# Nanobody replacements at the interface with a DUF4440 protein

The target is a bacterial DUF4440 domain-containing protein.

Target sequence: MHDLGIQFFIGLESRVWDALTNGDADADLELLSADFVGVYPTGFASRADHANQLSDGPSIASYSITKAKLIEVSTDAAMLCYRADYQRPQSSVDESMFISSLWLRKDGRWQNTFSQDSPANP

Starting nanobody, numbered sequentially along the chain: EVQLVESGGGLVQPGGSLTLSCAASGFTFSLYYMAWYRQAPGKKRELVAGVTYSGSTDYMDSVKGRFTISRDNAKNSVYLQMNSLRAEDTAVYYCAALGPGMFRKKYWGQGTLVTVSS

The two are predicted to dock like this:
């Protein structure tokens, strides 16, 4: 057995961002738990809501994750907090967000059960 | 209820100018990416111009230097100044609002027609 460090959870989070970048709703659904709650400036979103944003294709053109911090809640639970910089499809300008994502392990699988976005800046 | 109401469309000669306006309500306007899209008959809707909540702007190549997007957060409004209009700019123009971050709920106006013709 090996310890799961911050790079492991950045990897999990990156898989969600990659699903958004590829427009891959099935990958998005697999990474989120059935009881997922997203807390966004626009309101709450379920797992299905989060995946359905991809019905028109990719929602992200590019992204970067920086300033990551890991809060270990238990051996089966961790919160990843980070800054995201990203571009929308067909856009050359960056947008920024601070994000907290809770990952839970259940039956040997890690799934995102909670995510909250906070506007960056000013 | 979210509403986006466009105005300012009409008939204009090539080389002319129009200003489109979009009045928004039912959401926190200042948090949204605001954009203008257009759709000509038989064509897909395409992004014309956008402005982020922080004020950064982006334009499709064919309108750069002719069109200017701006926003007024105090009036919950976004504008498209269209100069040097060409026949290929003829389309229904739609105001759109897209939420920030990882979850981006989209809202659309009903559209305003711009016709560029002699």
């Amino acid at each position: 057995m090996h310890d799961l460090g911050i790079q492991f959870f950045i990897g999990l989070e990156s898989r969600v961002w990659d699903a958004l970048t590829n427009g891959d709703a099935d990958a998005d659904l697999e990474l989120l738990s059935a009881d997922f709650v997203g807390v966004y400036p626009t309101g709450f979103a379920s797992r299905a809501d989060h995946a359905n944003q991809l019905s028109d294709g990719p929602s992200i053109a590019s992204y970067s994750i920086t300033k990551a911090k890991l809060i270990e809640v238990s051996t089966d639970a961790a919160m990843l907090c980070y800054r995201a910089d990203y571009q929308r499809p067909q856009s050359s300008v960056d947008e920024s967000m601070f994000i907290s994502s809770l990952w839970l392990r259940k039956d040997g699988r890690w799934q995102n059960t909670f995510s909250q976005d906070s506007p960056a800046n000013p | 209820e979210v509403q986006l109401v466009e105005s300012g469309g009409g008939l204009v000669q090539p080389g002319g100018s129009l200003t489109l306006s979009c009045a928004a309500s039912g959401f926190t306007f200042s948090l949204y990416y605001m954009a203008w899209y257009r759709q000509a008959p038989g064509k897909k809707r395409e992004l014309v111009a956008g402005v982020t909540y922080s004020g950064s702007t982006d334009y499709m190549d064919s309108v750069k230097g002719r069109f200017t997007i701006s926003r007024d957060n105090a009036k919950n409004s976004v504008y498209l100044q269209m100069n040097s209009l060409r026949a290929e700019d003829t389309a229904v123009y739609y105001c759109a609002a897209l939420g920030p971050g990882m979850f981006r709920k989209k809202y659309w106006g009903q559209g305003t027609l711009v016709t560029v013709s002699s």

Nothing here has been measured, and all structures and effects on binding are computed predictions.

## p.Ser56Ile and p.Phe103Arg

The binder's Ser56, in CDR2, grazes target Val93, while Phe103, in CDR3, rests against target Tyr40, Ala45, Asp49 and His50. Predicted affinity decreases relative to the starting design. The mutant cannot be placed reliably on the target. Losing the aromatic ring is a plausible cause, though neither replacement is tested alone.

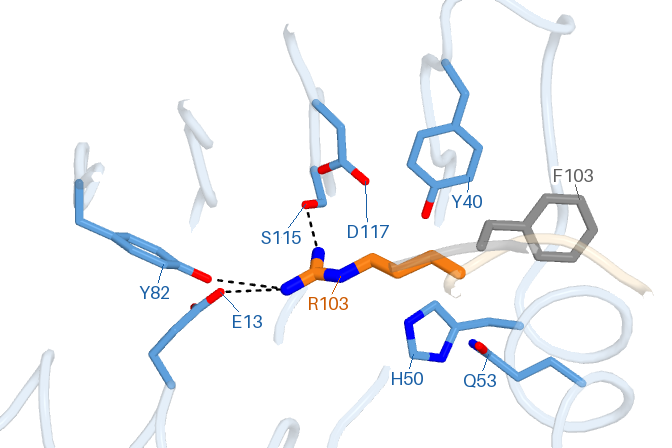
The site of p.Phe103Arg, with the old side chain gray, the new one orange, and target residues including Tyr40, His50 and Asp117 blue. Only one of the repeated predictions is pictured each time, with dashes for its possible hydrogen bonds; the text goes by what most predictions agree on, which may be fewer bonds.

## p.Ser56Gly and p.Phe103Lys

The same binder positions change, the serine beside target Val93 and the ring against target Tyr40 and His50. This mutant scores below the starting design. Its placement is also uncertain, and the two results suggest that a flexible, positive side chain is a poor substitute for the ring.

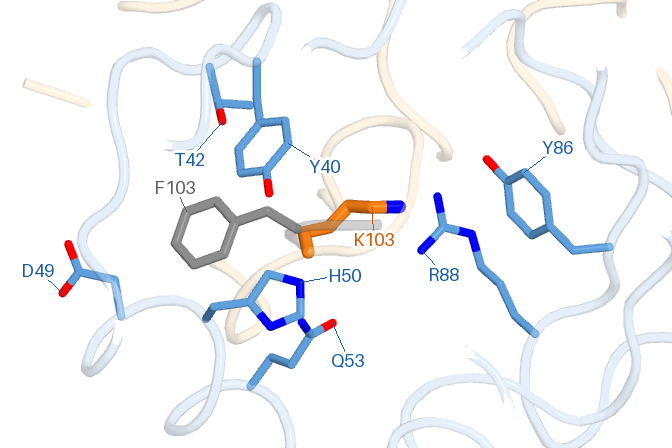
A view of p.Phe103Lys with target Tyr40, Asp49 and His50.

## p.Gly99Asn and p.Pro100Gly

In CDR3, the Gly99 backbone hydrogen-bonds to target Arg88, and Pro100 lies against target Pro41 and Met97. Predicted binding is essentially unchanged, so the starting design stays.

Asn99 keeps the backbone bond, while Gly100 makes only glancing contact. Elsewhere, the binder's Met102 gains a backbone bond to target His50 and its Tyr107 meets target Thr42, which may offset the lost proline packing.

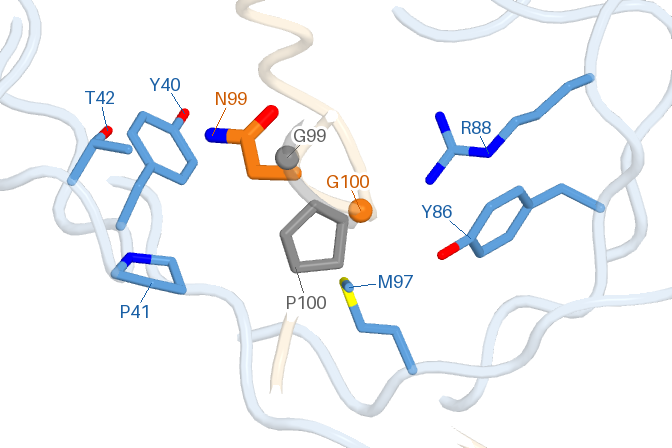
Replacements p.Gly99Asn and p.Pro100Gly with target Pro41, Arg88 and Met97.

## p.Asp58Gly and p.Gly101Glu

Asp58 in CDR2 hydrogen-bonds to target Ser91 and the Ser92 backbone, and the Gly101 backbone in CDR3 bonds to target Tyr86. Predicted binding is reduced against the starting design. No dependable binding geometry emerges. Removing the aspartate's bonds or crowding a charge into the glycine's place could each be responsible.

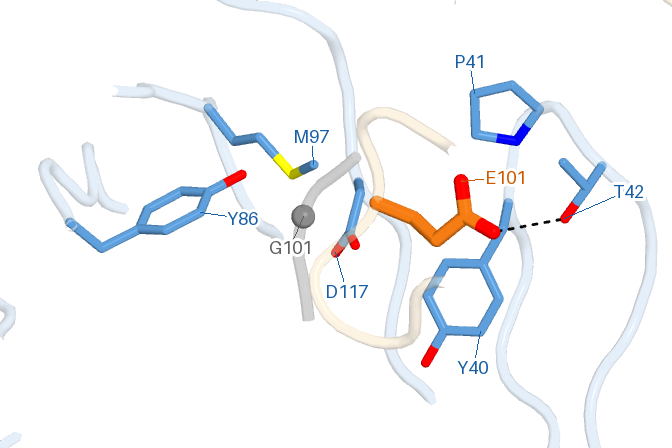
The site of p.Gly101Glu with target Tyr86, Met97 and Asp117.

## p.Ser56Arg and p.Met102Arg

Binder Ser56 only brushes target Val93. Met102, in CDR3, sits among target Val16, Trp17, Leu20 and Ile99, with its backbone bonded to Gln53 and Asp117. Predicted affinity increases, making this the best design so far.

Arg56 lies against target Val93 and bonds to the Asp94 backbone. Arg102 keeps the backbone bonds and most of the packing, and adds salt bridges to target Glu13 and Asp117 and hydrogen bonds to Tyr82 and Ser115. The pocket apparently offers polar partners that methionine leaves unused, although either arginine could account for the gain.

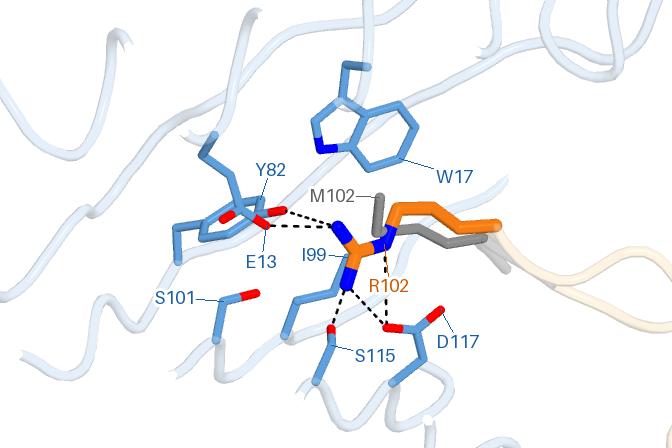
A view of p.Met102Arg with target Glu13, Trp17, Tyr82, Ser115 and Asp117.

## p.Gly99Lys

Binder Gly99 holds target Arg88 through its backbone. The lysine mutant scores far below the best design so far, and its position on the target is unresolved. Asparagine is tolerated here alongside p.Pro100Gly, so glycine is not always required. Lysine's length, or its positive charge near target Arg88, may be the problem.

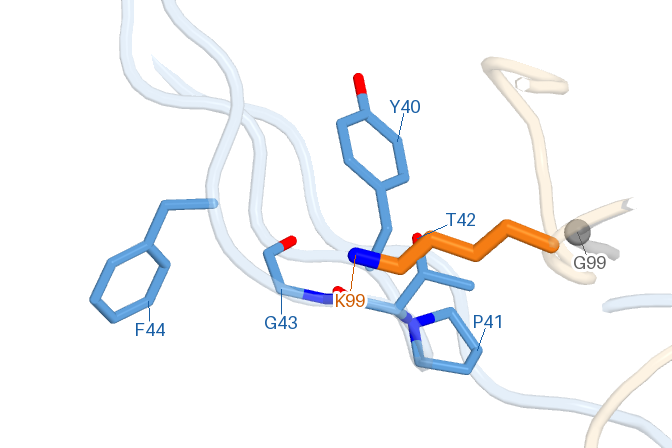
The p.Gly99Lys mutant laid onto the earlier design's pose, with target Tyr40, Pro41 and Thr42.

## p.Gly101Tyr

Binder Gly101, whose backbone bonds to target Tyr86, now changes alone. Predicted affinity decreases sharply. There is no trustworthy complex to inspect, but the loop probably needs either glycine's small size or the backbone angles it permits.

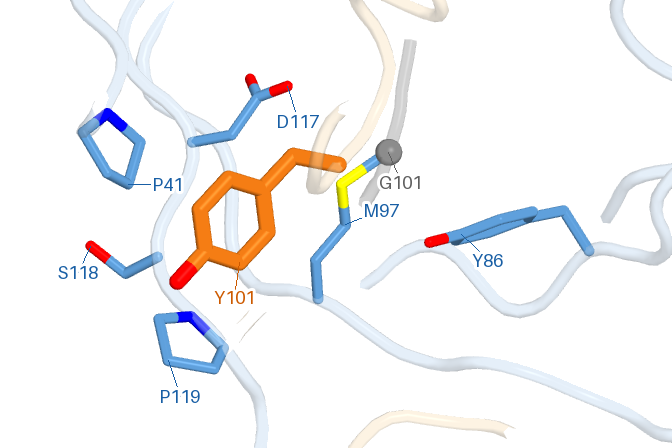
The site of p.Gly101Tyr with target Pro41, Tyr86 and Met97.

## p.Arg104Gln

Arg104 in CDR3 bonds to target Gln53 and Ser59, and its positive charge lies close to that of target Arg88. Predicted binding is greatly improved, and the mutant becomes the best design so far.

Gln104 preserves the Gln53 and Ser59 contacts and hydrogen-bonds to Arg88. Binder Arg102 also gains a bond to target Ser101. Most likely, the neutral amide turns a repulsion into a favorable contact while leaving the loop's anchors intact.

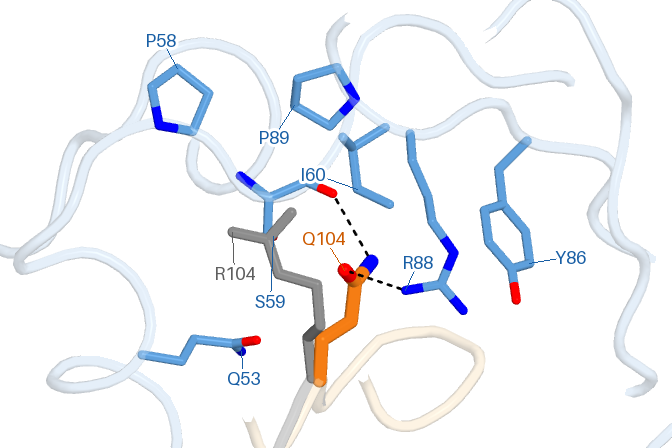
A view of p.Arg104Gln with target Gln53, Ser59 and Arg88.

## p.Arg102Thr

Binder Arg102 now forms a salt bridge with target Glu13, bonds to Tyr82, Ser101 and Ser115, and touches Trp17, Leu20 and Ile99. The threonine mutant scores above the best design so far and takes its place.

Thr102 gives up those polar partners and Ile99 but still contacts Trp17 and Leu20. Its hydroxyl bonds to target Asp117, and its backbone adds target His50 to the existing Gln53 and Asp117 bonds. A short polar residue may seat the loop better and cost less to bury and immobilize than arginine.

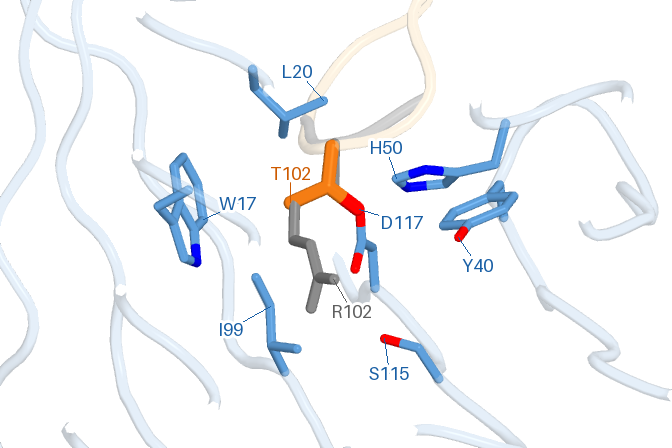
The site of p.Arg102Thr with target Trp17, Leu20, His50 and Asp117.

## p.Leu31Ile and p.Phe103Tyr

Leu31 in CDR1 touches target Pro41, and binder Phe103 lies against target Tyr40, Ala45, Asp49, His50 and Gln53. Predicted affinity increases, and both replacements are carried forward.

Ile31 reaches target Thr42 as well as Pro41, and Tyr103 keeps the same neighbors, while binder Tyr53 loses its packing against target Pro119. The extra CDR1 contact may help, or tyrosine may suit this partly polar patch, but their effects cannot be separated.

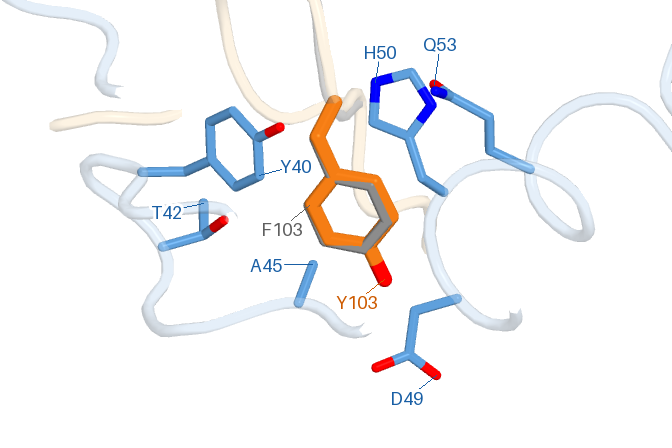
A view of p.Phe103Tyr with target Tyr40, Ala45, Asp49, His50 and Gln53.

## p.Tyr33Met and p.Tyr53Val

Tyr33 in CDR1 leans on target Arg88, while Tyr53 in CDR2 only skims target Pro119 and Ala120. Compared with the best design so far, predicted binding is reduced.

Neither new residue holds a consistent contact, and binder Thr52 loses target Glu95. Tyr33 has the firmer contact to lose, so its replacement is the likelier cause.

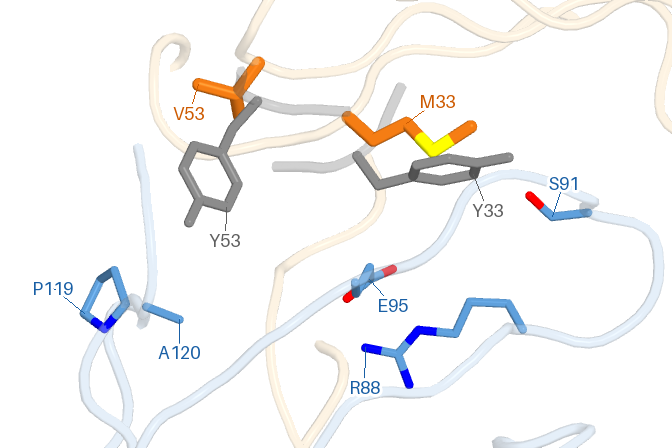
Replacements p.Tyr33Met and p.Tyr53Val with target Arg88, Glu95 and Pro119.

## p.Pro100Leu and p.Gln104Thr

Binder Pro100 contacts target Pro41 and Met97, and binder Gln104 bonds to target Gln53, Ser59 and Arg88. This pair scores far below the best design so far.

Leu100 keeps Met97 but trades Pro41 for target Pro119. Thr104 bonds only to Gln53, and binder Ile31 loses target Thr42. Threonine seems too short to link Ser59 and Arg88, and removing proline may also loosen the loop.

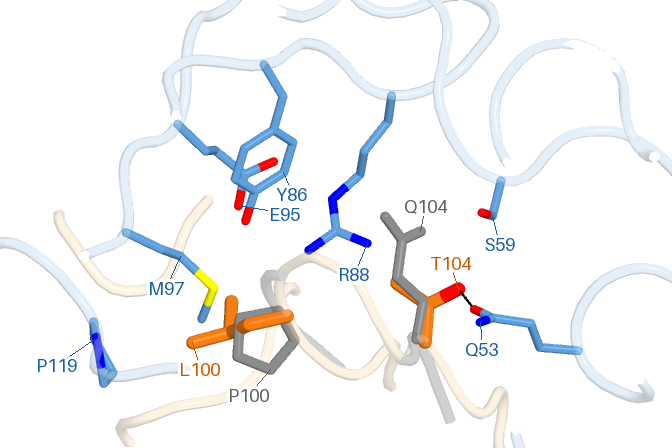
Replacements p.Pro100Leu and p.Gln104Thr with target Gln53, Ser59, Arg88 and Met97.

## p.Gly101Met and p.Gln104Leu

These replace the binder glycine bonded to target Tyr86 and the glutamine linking target Ser59 and Arg88. Predicted affinity decreases steeply, and the binding mode is left uncertain. Leucine cannot make the amide's hydrogen bonds, and methionine adds bulk where tyrosine alone is already very costly, so both may contribute.

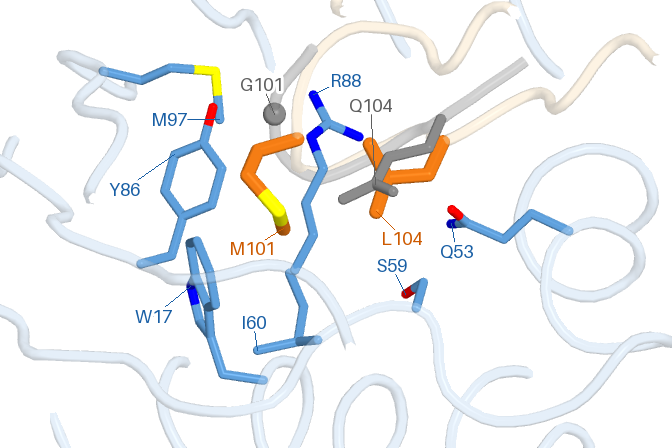
Replacements p.Gly101Met and p.Gln104Leu with target Ser59, Tyr86, Arg88 and Met97.

## p.Tyr33His

Binder Tyr33, which rests on target Arg88, is exchanged for a smaller ring. The mutant scores below the best design so far.

His33 merely brushes target Glu95. Binder Thr52 loses Glu95, and Thr102 loses its contacts with target Leu20 and His50, although binder Gln104 gains packing against Arg88. Together with the methionine mutant, this suggests that tyrosine's broad ring suits Arg88 and helps position the neighboring loops.

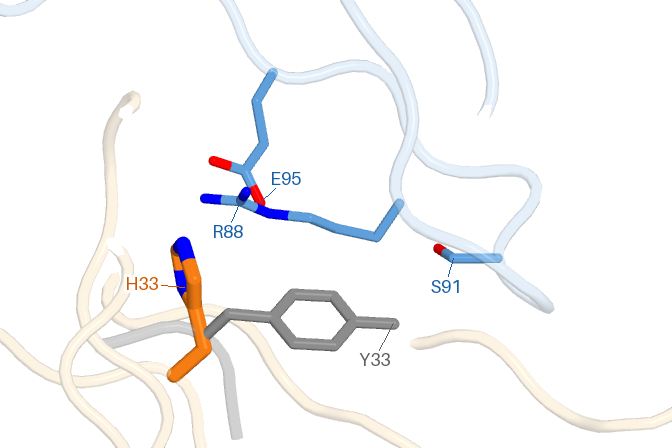
The site of p.Tyr33His with target Arg88, Ser91 and Glu95.

## p.Tyr32Glu and p.Asp58Gln

Tyr32 in CDR1 lies against target Thr42, while binder Asp58 bonds to target Ser91 and Ser92 and touches Val93. Predicted binding is greatly reduced.

Glu32 only grazes target Arg88 and Glu95, and Gln58 shifts to target Gln90. Binder Ile31 loses target Pro41 and Thr42, and framework Leu47 loses its backbone bond to Gln90, though binder Phe29 picks up Thr42. Such widespread changes suggest that the nanobody has shifted, which either replacement might cause.

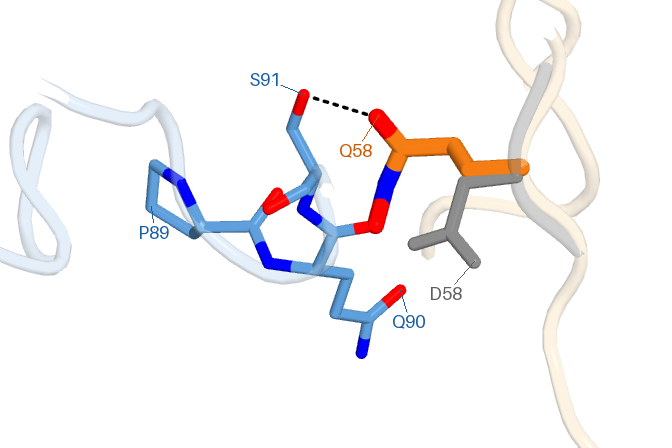
A view of p.Asp58Gln, with the old binder laid onto the new pose, beside target Pro89, Gln90 and Ser91.

## p.Pro100Trp and p.Thr102Ser

Binder Pro100 sits against target Pro41 and Met97, and Thr102 against target Trp17, Leu20 and Asp117. The mutant scores far below the best design so far.

Ser102 keeps the hydrogen bonds but, lacking threonine's methyl group, retains packing only with Trp17. Trp100 keeps proline's partners and adds target Pro119, and binder Ser54 meets target Pro122. The contacts alone do not explain so large a drop. Lost loop rigidity and a less well filled pocket are both possible.

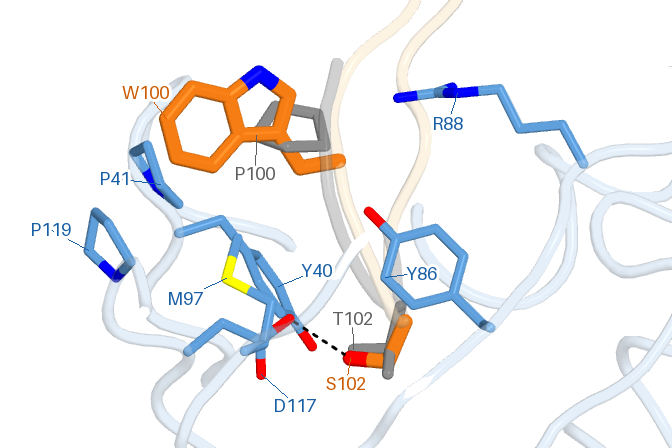
Replacements p.Pro100Trp and p.Thr102Ser with target Pro41, Met97, Asp117 and Pro119.

## The resulting design and what this target wants

The best design overall carries p.Leu31Ile, p.Ser56Arg, p.Met102Thr, p.Phe103Tyr and p.Arg104Gln. It scores far above the start, and its interface is predicted with confidence.

Final sequence: EVQLVESGGGLVQPGGSLTLSCAASGFTFSIYYMAWYRQAPGKKRELVAGVTYSGRTDYMDSVKGRFTISRDNAKNSVYLQMNSLRAEDTAVYYCAALGPGTYQKKYWGQGTLVTVSS

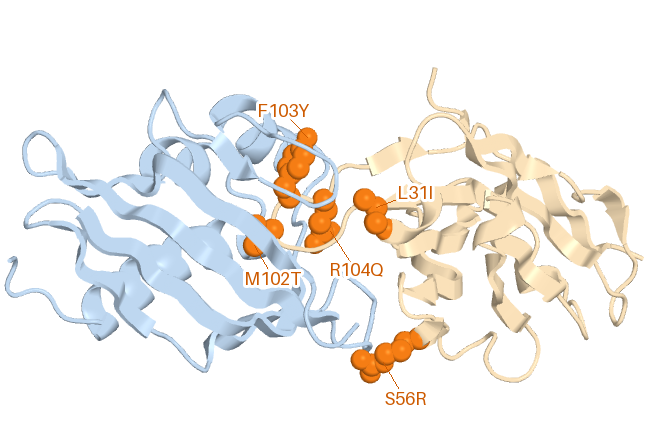
The whole final complex, with the target pale blue, the binder pale orange, and side chains that differ from the start as orange spheres.

Binder residues 99 to 104 form the core of the interface, with many of their bonds made through the backbone. The predictions favor keeping Gly99, Pro100 and Gly101. At 102 they prefer threonine, which combines packing on target Trp17 and Leu20 with a bond to Asp117. They favor an aromatic ring at 103, against target Tyr40 and His50, and a neutral amide at 104 long enough to reach target Ser59 and Arg88. The threonine and glutamine are each supported by a single replacement.

Around this core, the predictions favor binder Tyr33 on target Arg88. With evidence only from paired replacements, they also favor binder Ile31 and Tyr32 by target Thr42, and binder Arg56 and Asp58 along the target loop from Ser91 to Asp94.

They argue against lysine at binder position 99, added bulk at 101, a smaller residue at 33, and positive charge at 104 or, less certainly, 103. Extra contacts alone are an unreliable guide, since compact Thr102 scores above the more widely connected arginine.